# A nanobody against a DUF86 domain-containing protein

Target sequence: MKPDVVFLKHILDEIDFLLMATSGKTATDILEDGILQRACARSIEIIGEATKNVSFPLRKLNPQIQWKQFAAMRDKLIHQYFGVNWLIVWDVIENHLPGLRIEIGTLVTTLETTVSHHPIIKENSTP

Starting nanobody: QVQLVESGGALVQPGGSLRLSCAASGFISSHNLMRWYRQAPGKEREWVAGMSSRRGRTSYEDSVKGRFTISRDDARNTVYLQMNSLKPEDTAVYYCNVLASGDYWGQGTQVTVSS

The predicted pose of the binder on its target:
């Protein structure tokens, strides 16, 4: 069983990939670029799967994060029968993932600072 | 409290080169996305280059590909933008951005490419 921080780091990796892959591009670019489409869909799948693996206690302690929405993101955006609504995928990447990135990044920092315990380092108050 | 300070902006002639630096003070988590943006007078701020911390992946805006190179020195907590074959249309204020546990921005450094 892997600690929660491992799954959170997977989420960060995929968000950062998506933000990089779409940088300097427009919604039209995702509509017309099949390679970009496949890359975005895969990263969305990984984000959803990793989110499902974050422990329930951690999710309850962090209700500001939309855990259920991001865990279900693949199923809501990528339909086997109806195809993918790439404009909604684009909106998620442009308008929702940057906020999630900050929230998950903050949580990783908190967990690593707390779990990475060494009495000498932990005992000293930071100025 | 993270502060980003850009440096290295200057006046150069067309065809010249500059290296911009972005030094971070304070804590930045190891998982981060480092980017350069620029803003020319009267225009919107536009993305120029980015680098993810994982695997050092980079990406560039089309007009700068092959001329600009983003890099980082993790030991110095610094991001660089090497700019070669500079053109007048590269004239702008260049901003460093780090997306980590916050969305941090520098105050910018002026690059002017003129005869």
């Amino acid at each position: 069983m892997k600690p929660d921080v491992v799954f959170l780091k997977h989420i960060l990796d995929e968000i950062d990939f998506l933000l990089m892959a779409t940088s300097g591009k427009t919604a039209t670019d995702i509509l017309e670029d099949g390679i970009l489409q496949r890359a975005c869909a895969r990263s969305i799948e990984i984000i959803g799967e990793a989110t499902k693996n974050v422990s329930f206690p951690l999710r309850k302690l962090n209700p500001q994060i939309q855990w259920k929405q991001f865990a279900a993101m693949r199923d809501k955006l990528i339909h086997q029968y109806f195809g993918v609504n790439w404009l909604i995928v684009w909106d998620v990447i442009e308008n929702h993932l940057p906020g999630l990135r900050i929230e998950i990044g903050t949580l990783v920092t908190t967990l690593e600072t707390t779990v990475s315990h060494h009495p000498i380092i932990k005992e000293n108050s930071t100025p | 409290q993270v502060q980003l300070v850009e440096s290295g902006g200057a006046l150069v002639q067309p065809g010249g080169s500059l290296r911009l630096s972005c030094a971070a003070s304070g804590f930045i988590s190891s998982h981060n996305l480092m980017r350069w943006y620029r803003q020319a007078p009267g225009k919107e701020r536009e993305w120029v280059a980015g680098m993810s911390s994982r695997r050092g992946r980079t990406s560039y805006e089309d007009s700068v590909k092959g001329r600009f190179t983003i890099s980082r020195d993790d030991a110095r907590n610094t991001v660089y933008l090497q700019m070669n074959s500079l053109k007048p249309e590269d004239t702008a204020v260049y901003y460093c951005n780090v997306l980590a546990s916050g969305d941090y921005w520098g105050q910018g450094t002026q690059v002017t490419v003129s005869s």

The site is mostly helical, running from target Lys9 to Gly24 and from Pro98 to Glu112. The nanobody starts with CDR1 reaching both stretches, CDR2 and framework Trp47 on the first, and CDR3 on the second. Numbering is sequential along each chain, not an antibody scheme.

Every structure and outcome here is computed, and none comes from an assay. Each variant is compared with the template, the best design so far.

## S53G

Binder Ser53, in CDR2, has no stable contact with the target. S53G is predicted to bind better and becomes the template. The Gly53 backbone hydrogen-bonds to target Asp16, perhaps because glycine lets the loop approach more closely. Nearby, binder Arg55 now meets target Asp13, while binder His31 loses its hydrogen bond to that residue.

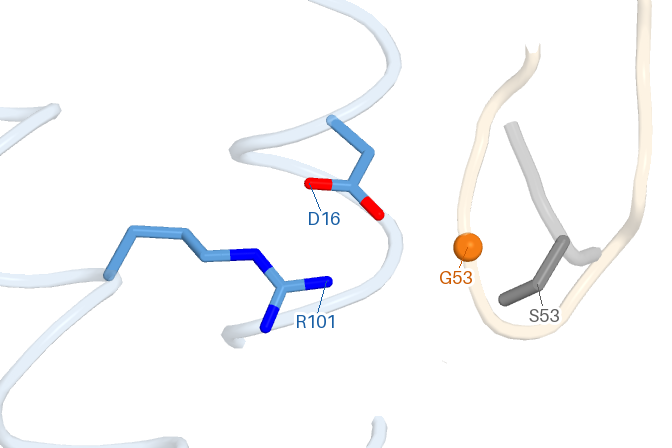
S53G near target Asp16 and Arg101, with the old side chain gray, the new residue orange and the target's residues blue. Dashes in these pictures mark polar contacts in a single prediction; a bond that most other predictions lack is treated as absent in the text.

## L33I

Binder Leu33, in CDR1, rests on target Asp16, Leu19 and Met20. L33I is a large setback for predicted binding. Isoleucine keeps the first two contacts but loses Met20, suggesting that branching next to the backbone gives the wrong shape for this patch.

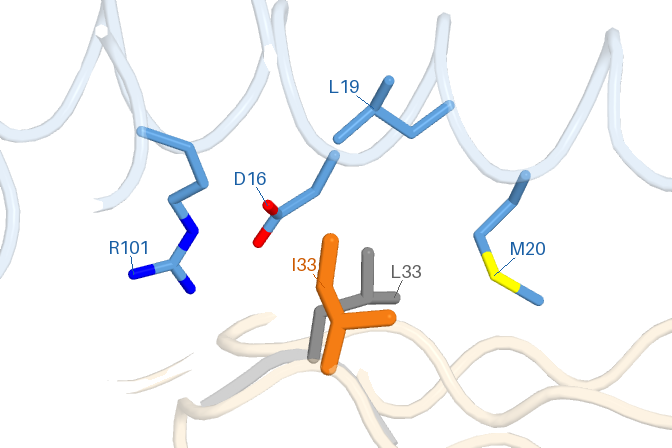
L33I with target Asp16, Leu19, Met20 and Arg101.

## D103K

Binder Asp103, in CDR3, only grazes target Ile102. With D103K, the modelled complex seems much more loosely bound. Lysine brushes target Pro98 instead, and binder Leu33 loses target Asp16. Reversing the charge may matter, but these contacts do not explain so large a drop.

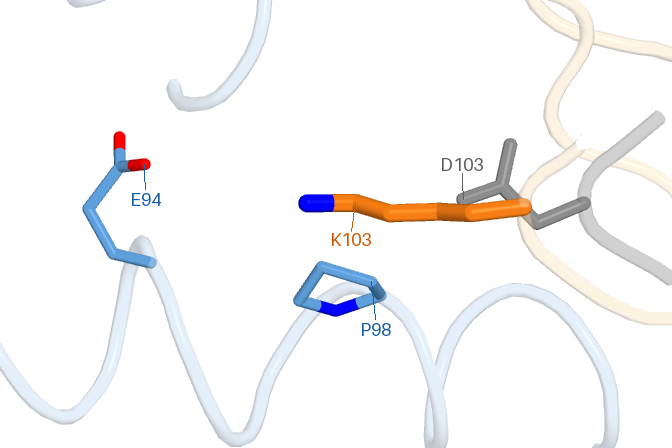
D103K with target Glu94 and Pro98.

## H31W+T58F

Binder His31, in CDR1, makes a backbone hydrogen bond to target Arg101, and CDR2 Thr58 skims target Met20. The pair's predicted effect is strongly detrimental. Both contacts persist, so the larger rings gain nothing evident, and binder Leu33 again loses target Asp16. Neither mutation can be blamed alone.

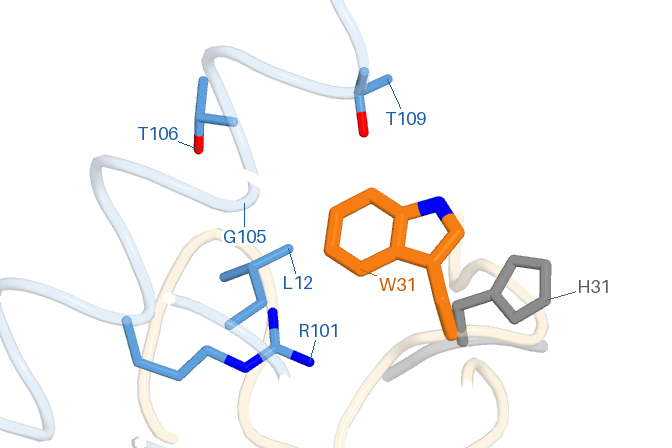
H31W with target Leu12, Arg101, Gly105, Thr106 and Thr109.

## G53S+R54Y+S101N

Binder Gly53 bonds to target Asp16. Its neighbor Arg54 forms a salt bridge with target Asp13 but lies close to the like-charged Lys9, and CDR3 Ser101 lightly touches target Ile102 and Thr106. The combination is predicted to be unfavorable. Tyr54 still packs against Lys9 and Asp13, without the salt bridge, and Asn101 adds nothing. Restoring serine removes the backbone bond at 53, a plausible part of the cost.

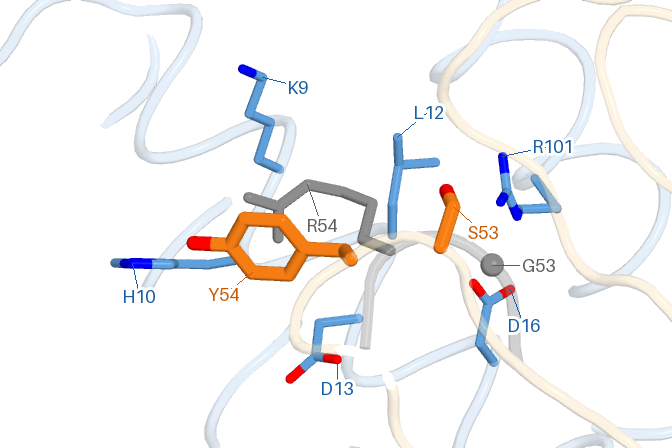
R54Y and G53S with target Lys9, Leu12, Asp13 and Asp16.

## G53F+G102M

These mutations replace two binder glycines: Gly53, bonded to target Asp16, and CDR3 Gly102, at the edge of target Ile102. The prediction is for much weaker binding. Neither new side chain finds a lasting partner, and CDR1's contacts rearrange. The added bulk may push the nanobody into a different pose.

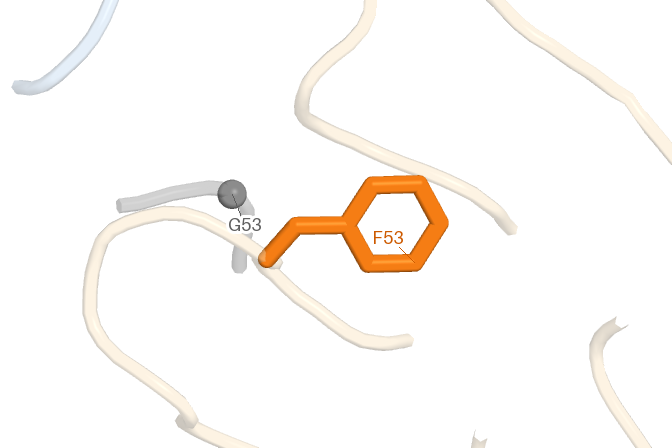
G53F, with the old binder laid onto the new pose and no target residue close enough to draw.

## T58I+L99R

Binder Thr58 lies just within reach of target Met20, while CDR3 Leu99 packs against target Pro98, Arg101 and Ile102. The variant is expected to bind far worse than the template. It cannot be placed reliably, so its contacts are unknown. A positive charge beside target Arg101 could be repulsive, though L99R is not tested alone.

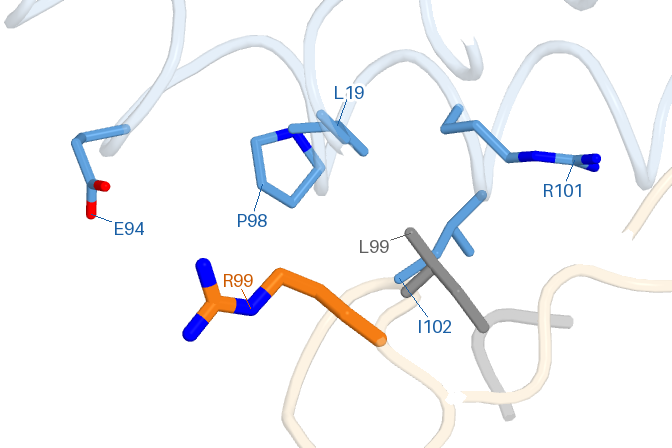
L99R laid onto the template's pose, with target Pro98, Arg101 and Ile102.

## L33M+G102L

Binder Leu33 covers target Asp16, Leu19 and Met20, and binder Gly102 grazes target Ile102. Together, the mutations set predicted binding back sharply. Both new residues keep the same partners, so the contacts leave the loss unexplained.

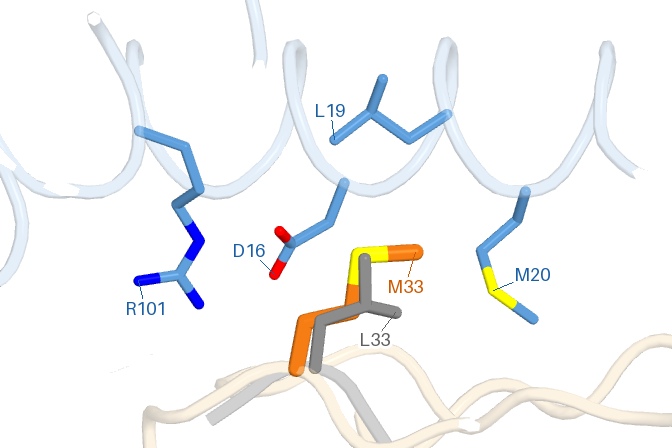
L33M with target Asp16, Leu19, Met20 and Arg101.

## R54I+D103E

Binder Arg54 sits between attraction to target Asp13 and repulsion from Lys9, while binder Asp103 has only slight contact with target Ile102. With R54I+D103E, the modelled complex seems more tightly bound, and this becomes the template. Ile54 packs against target Lys9, Leu12 and Asp13, and binder His31 gains a hydrogen bond to target Glu112. Nonpolar packing without the charge conflict may outweigh the lost salt bridge, especially as binder Arg55 pairs with Asp13. Glu103 stays peripheral, but its share cannot be separated.

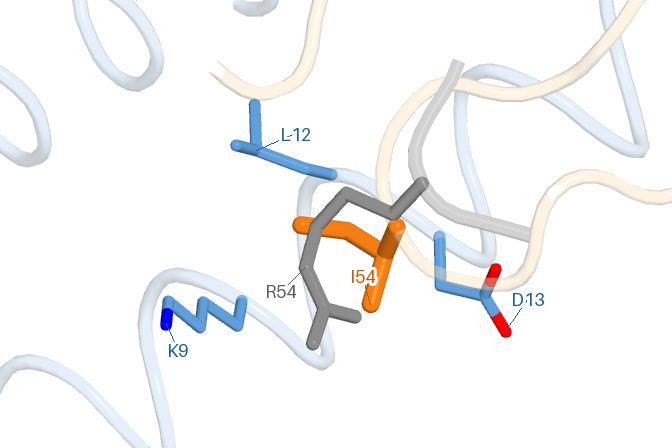
R54I with target Lys9, Leu12 and Asp13.

## S52T

Binder Ser52, in CDR2, lies against target Asp16. The computed effect of S52T is highly detrimental. Threonine also reaches target Met20, but binder Ile54 loses target Asp13. One extra methyl group may be enough to displace a closely fitted loop.

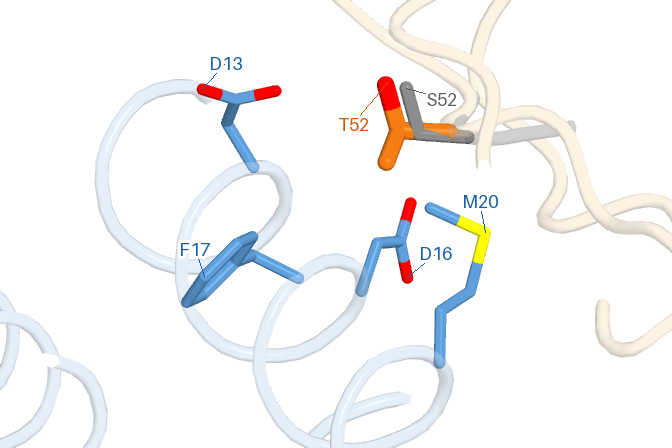
S52T with target Asp13, Asp16, Phe17 and Met20.

## L33K+M51V+R55N

Binder Leu33 occupies the patch around target Leu19 and Met20. In CDR2, Met51 skims Met20 and Arg55 forms a salt bridge with target Asp13. The three together are predicted to be very unfavorable. No dependable pose emerges. Putting a charge on a largely nonpolar patch and removing a salt bridge could both contribute.

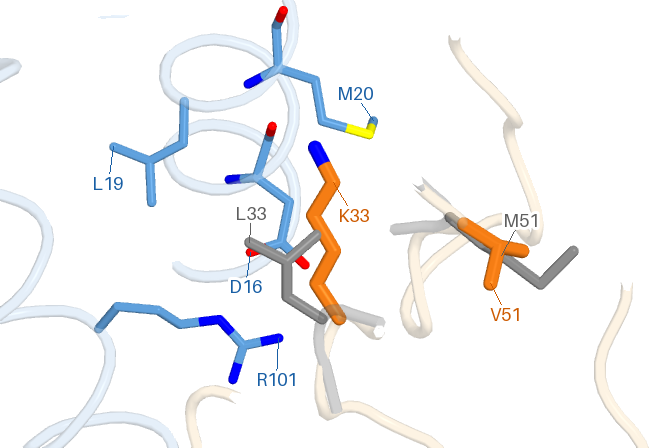
L33K and M51V laid onto the template's pose, with target Asp16, Leu19 and Met20.

## L33Y+G50N

Binder Leu33 contacts target Asp16, Leu19 and Met20, and CDR2 Gly50 just reaches Met20. The forecast here is weaker binding. Tyr33 extends to target Arg101, and Asn50 packs against Met20 and hydrogen-bonds to target Ser23. However, binder His31 loses target Glu112 and binder Ser59 loses Met20, so the larger residues may gain their contacts by disturbing others.

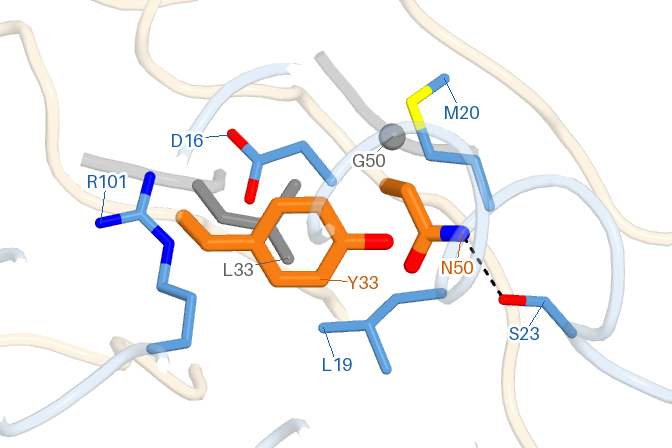
L33Y and G50N with target Asp16, Leu19, Met20, Ser23 and Arg101.

## R35K+G53L+L99F

Binder Arg35, in CDR1, brushes target Leu19, Gly53 bonds to target Asp16, and Leu99 rests on target Arg101 and Ile102. Predicted binding falls far below the template's. Phe99 adds target Pro98, but Lys35 and Leu53 make no persistent contact, and binder Arg55 stops packing against target Asp13. Losing the backbone bond at 53 is again a suspect, though not an isolated one.

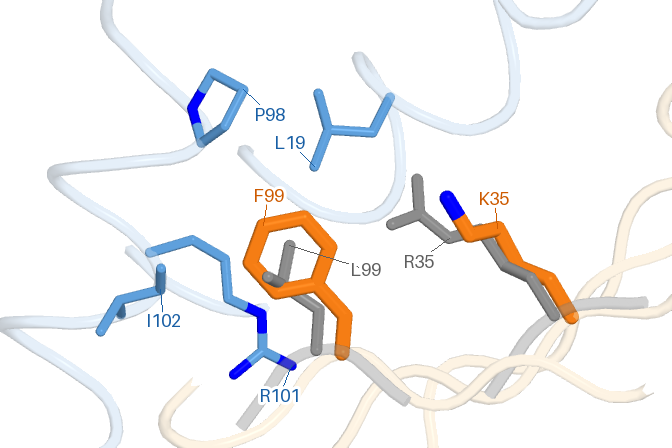
L99F and R35K with target Leu19, Pro98, Arg101 and Ile102.

## G50A+A100G+S101T

All three binder residues make only light contact: Gly50 with target Met20, CDR3 Ala100 with target Arg101 and Ile102, and Ser101 with target Ile102 and Thr106. The set improves predicted binding and is carried forward. Ala50 now packs against Met20 and Thr101 against Thr106, while Gly100 remains marginal. The two added methyl groups may fill small gaps, but the credit belongs to the set.

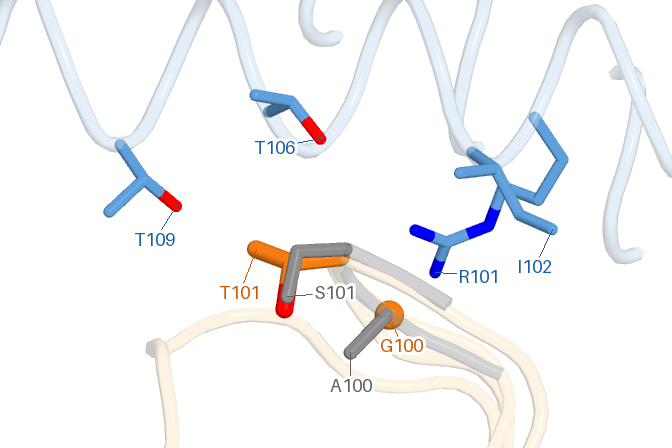
S101T and A100G with target Arg101, Ile102, Thr106 and Thr109.

## G53N+R55A

Binder Gly53 and Arg55 hold target Asp16 and Asp13, by a backbone hydrogen bond and a salt bridge respectively. With G53N+R55A, the modelled complex seems more loosely bound. Both interactions disappear, and a new hydrogen bond from binder Ser52 to Asp16 apparently does not compensate.

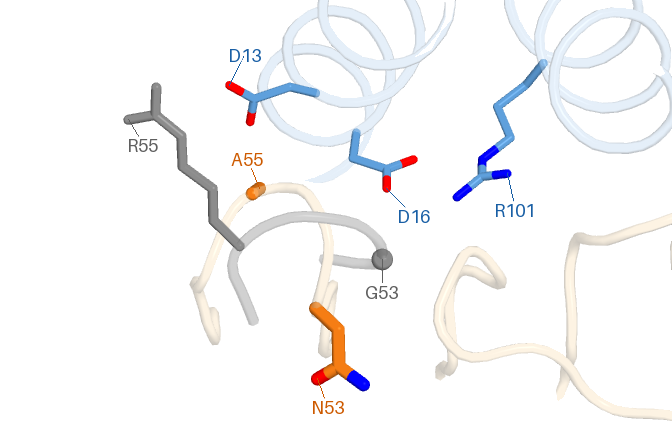
R55A and G53N with target Asp13, Asp16 and Arg101.

## The best design

The best design carries G50A+S53G+R54I+A100G+S101T+D103E. It is predicted to bind far better than the starting nanobody, with a confidently modelled interface.

Final sequence: QVQLVESGGALVQPGGSLRLSCAASGFISSHNLMRWYRQAPGKEREWVAAMSGIRGRTSYEDSVKGRFTISRDDARNTVYLQMNSLKPEDTAVYYCNVLGTGEYWGQGTQVTVSS

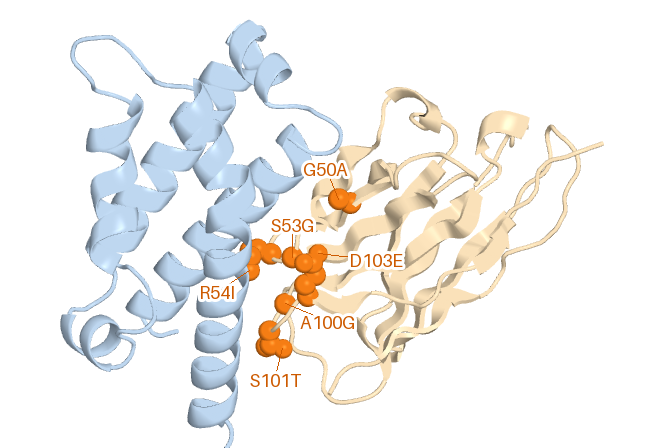
The final complex, with the target pale blue, the binder pale orange and side chains that differ from the start as orange spheres.

## What this target wants

The predictions favor a compact CDR2 against the target's acidic residues: serine at 52 and glycine at 53 for Asp16, and arginine at 55 for Asp13. Between them, isoleucine at 54 suits target Lys9 and Leu12. Every replacement of Gly53 loses its backbone bond, and even threonine at 52 is costly.

Around target Leu19 and Met20, they favor binder Leu33, supported by the small Ala50 and Ser59. On the other stretch, binder Leu99 covers target Arg101 and Ile102, binder Thr101 meets Thr106, Phe27 and Ser29 meet Thr109, and His31 bonds to Arg101 and Glu112.

The predictions argue against reshaping binder Leu33, enlarging residues 52 or 53, and putting lysine at 103. With less certainty, because other mutations came along, they also disfavor bulk at 102 and arginine at 99. Extra contacts seem to help only when the existing fit survives.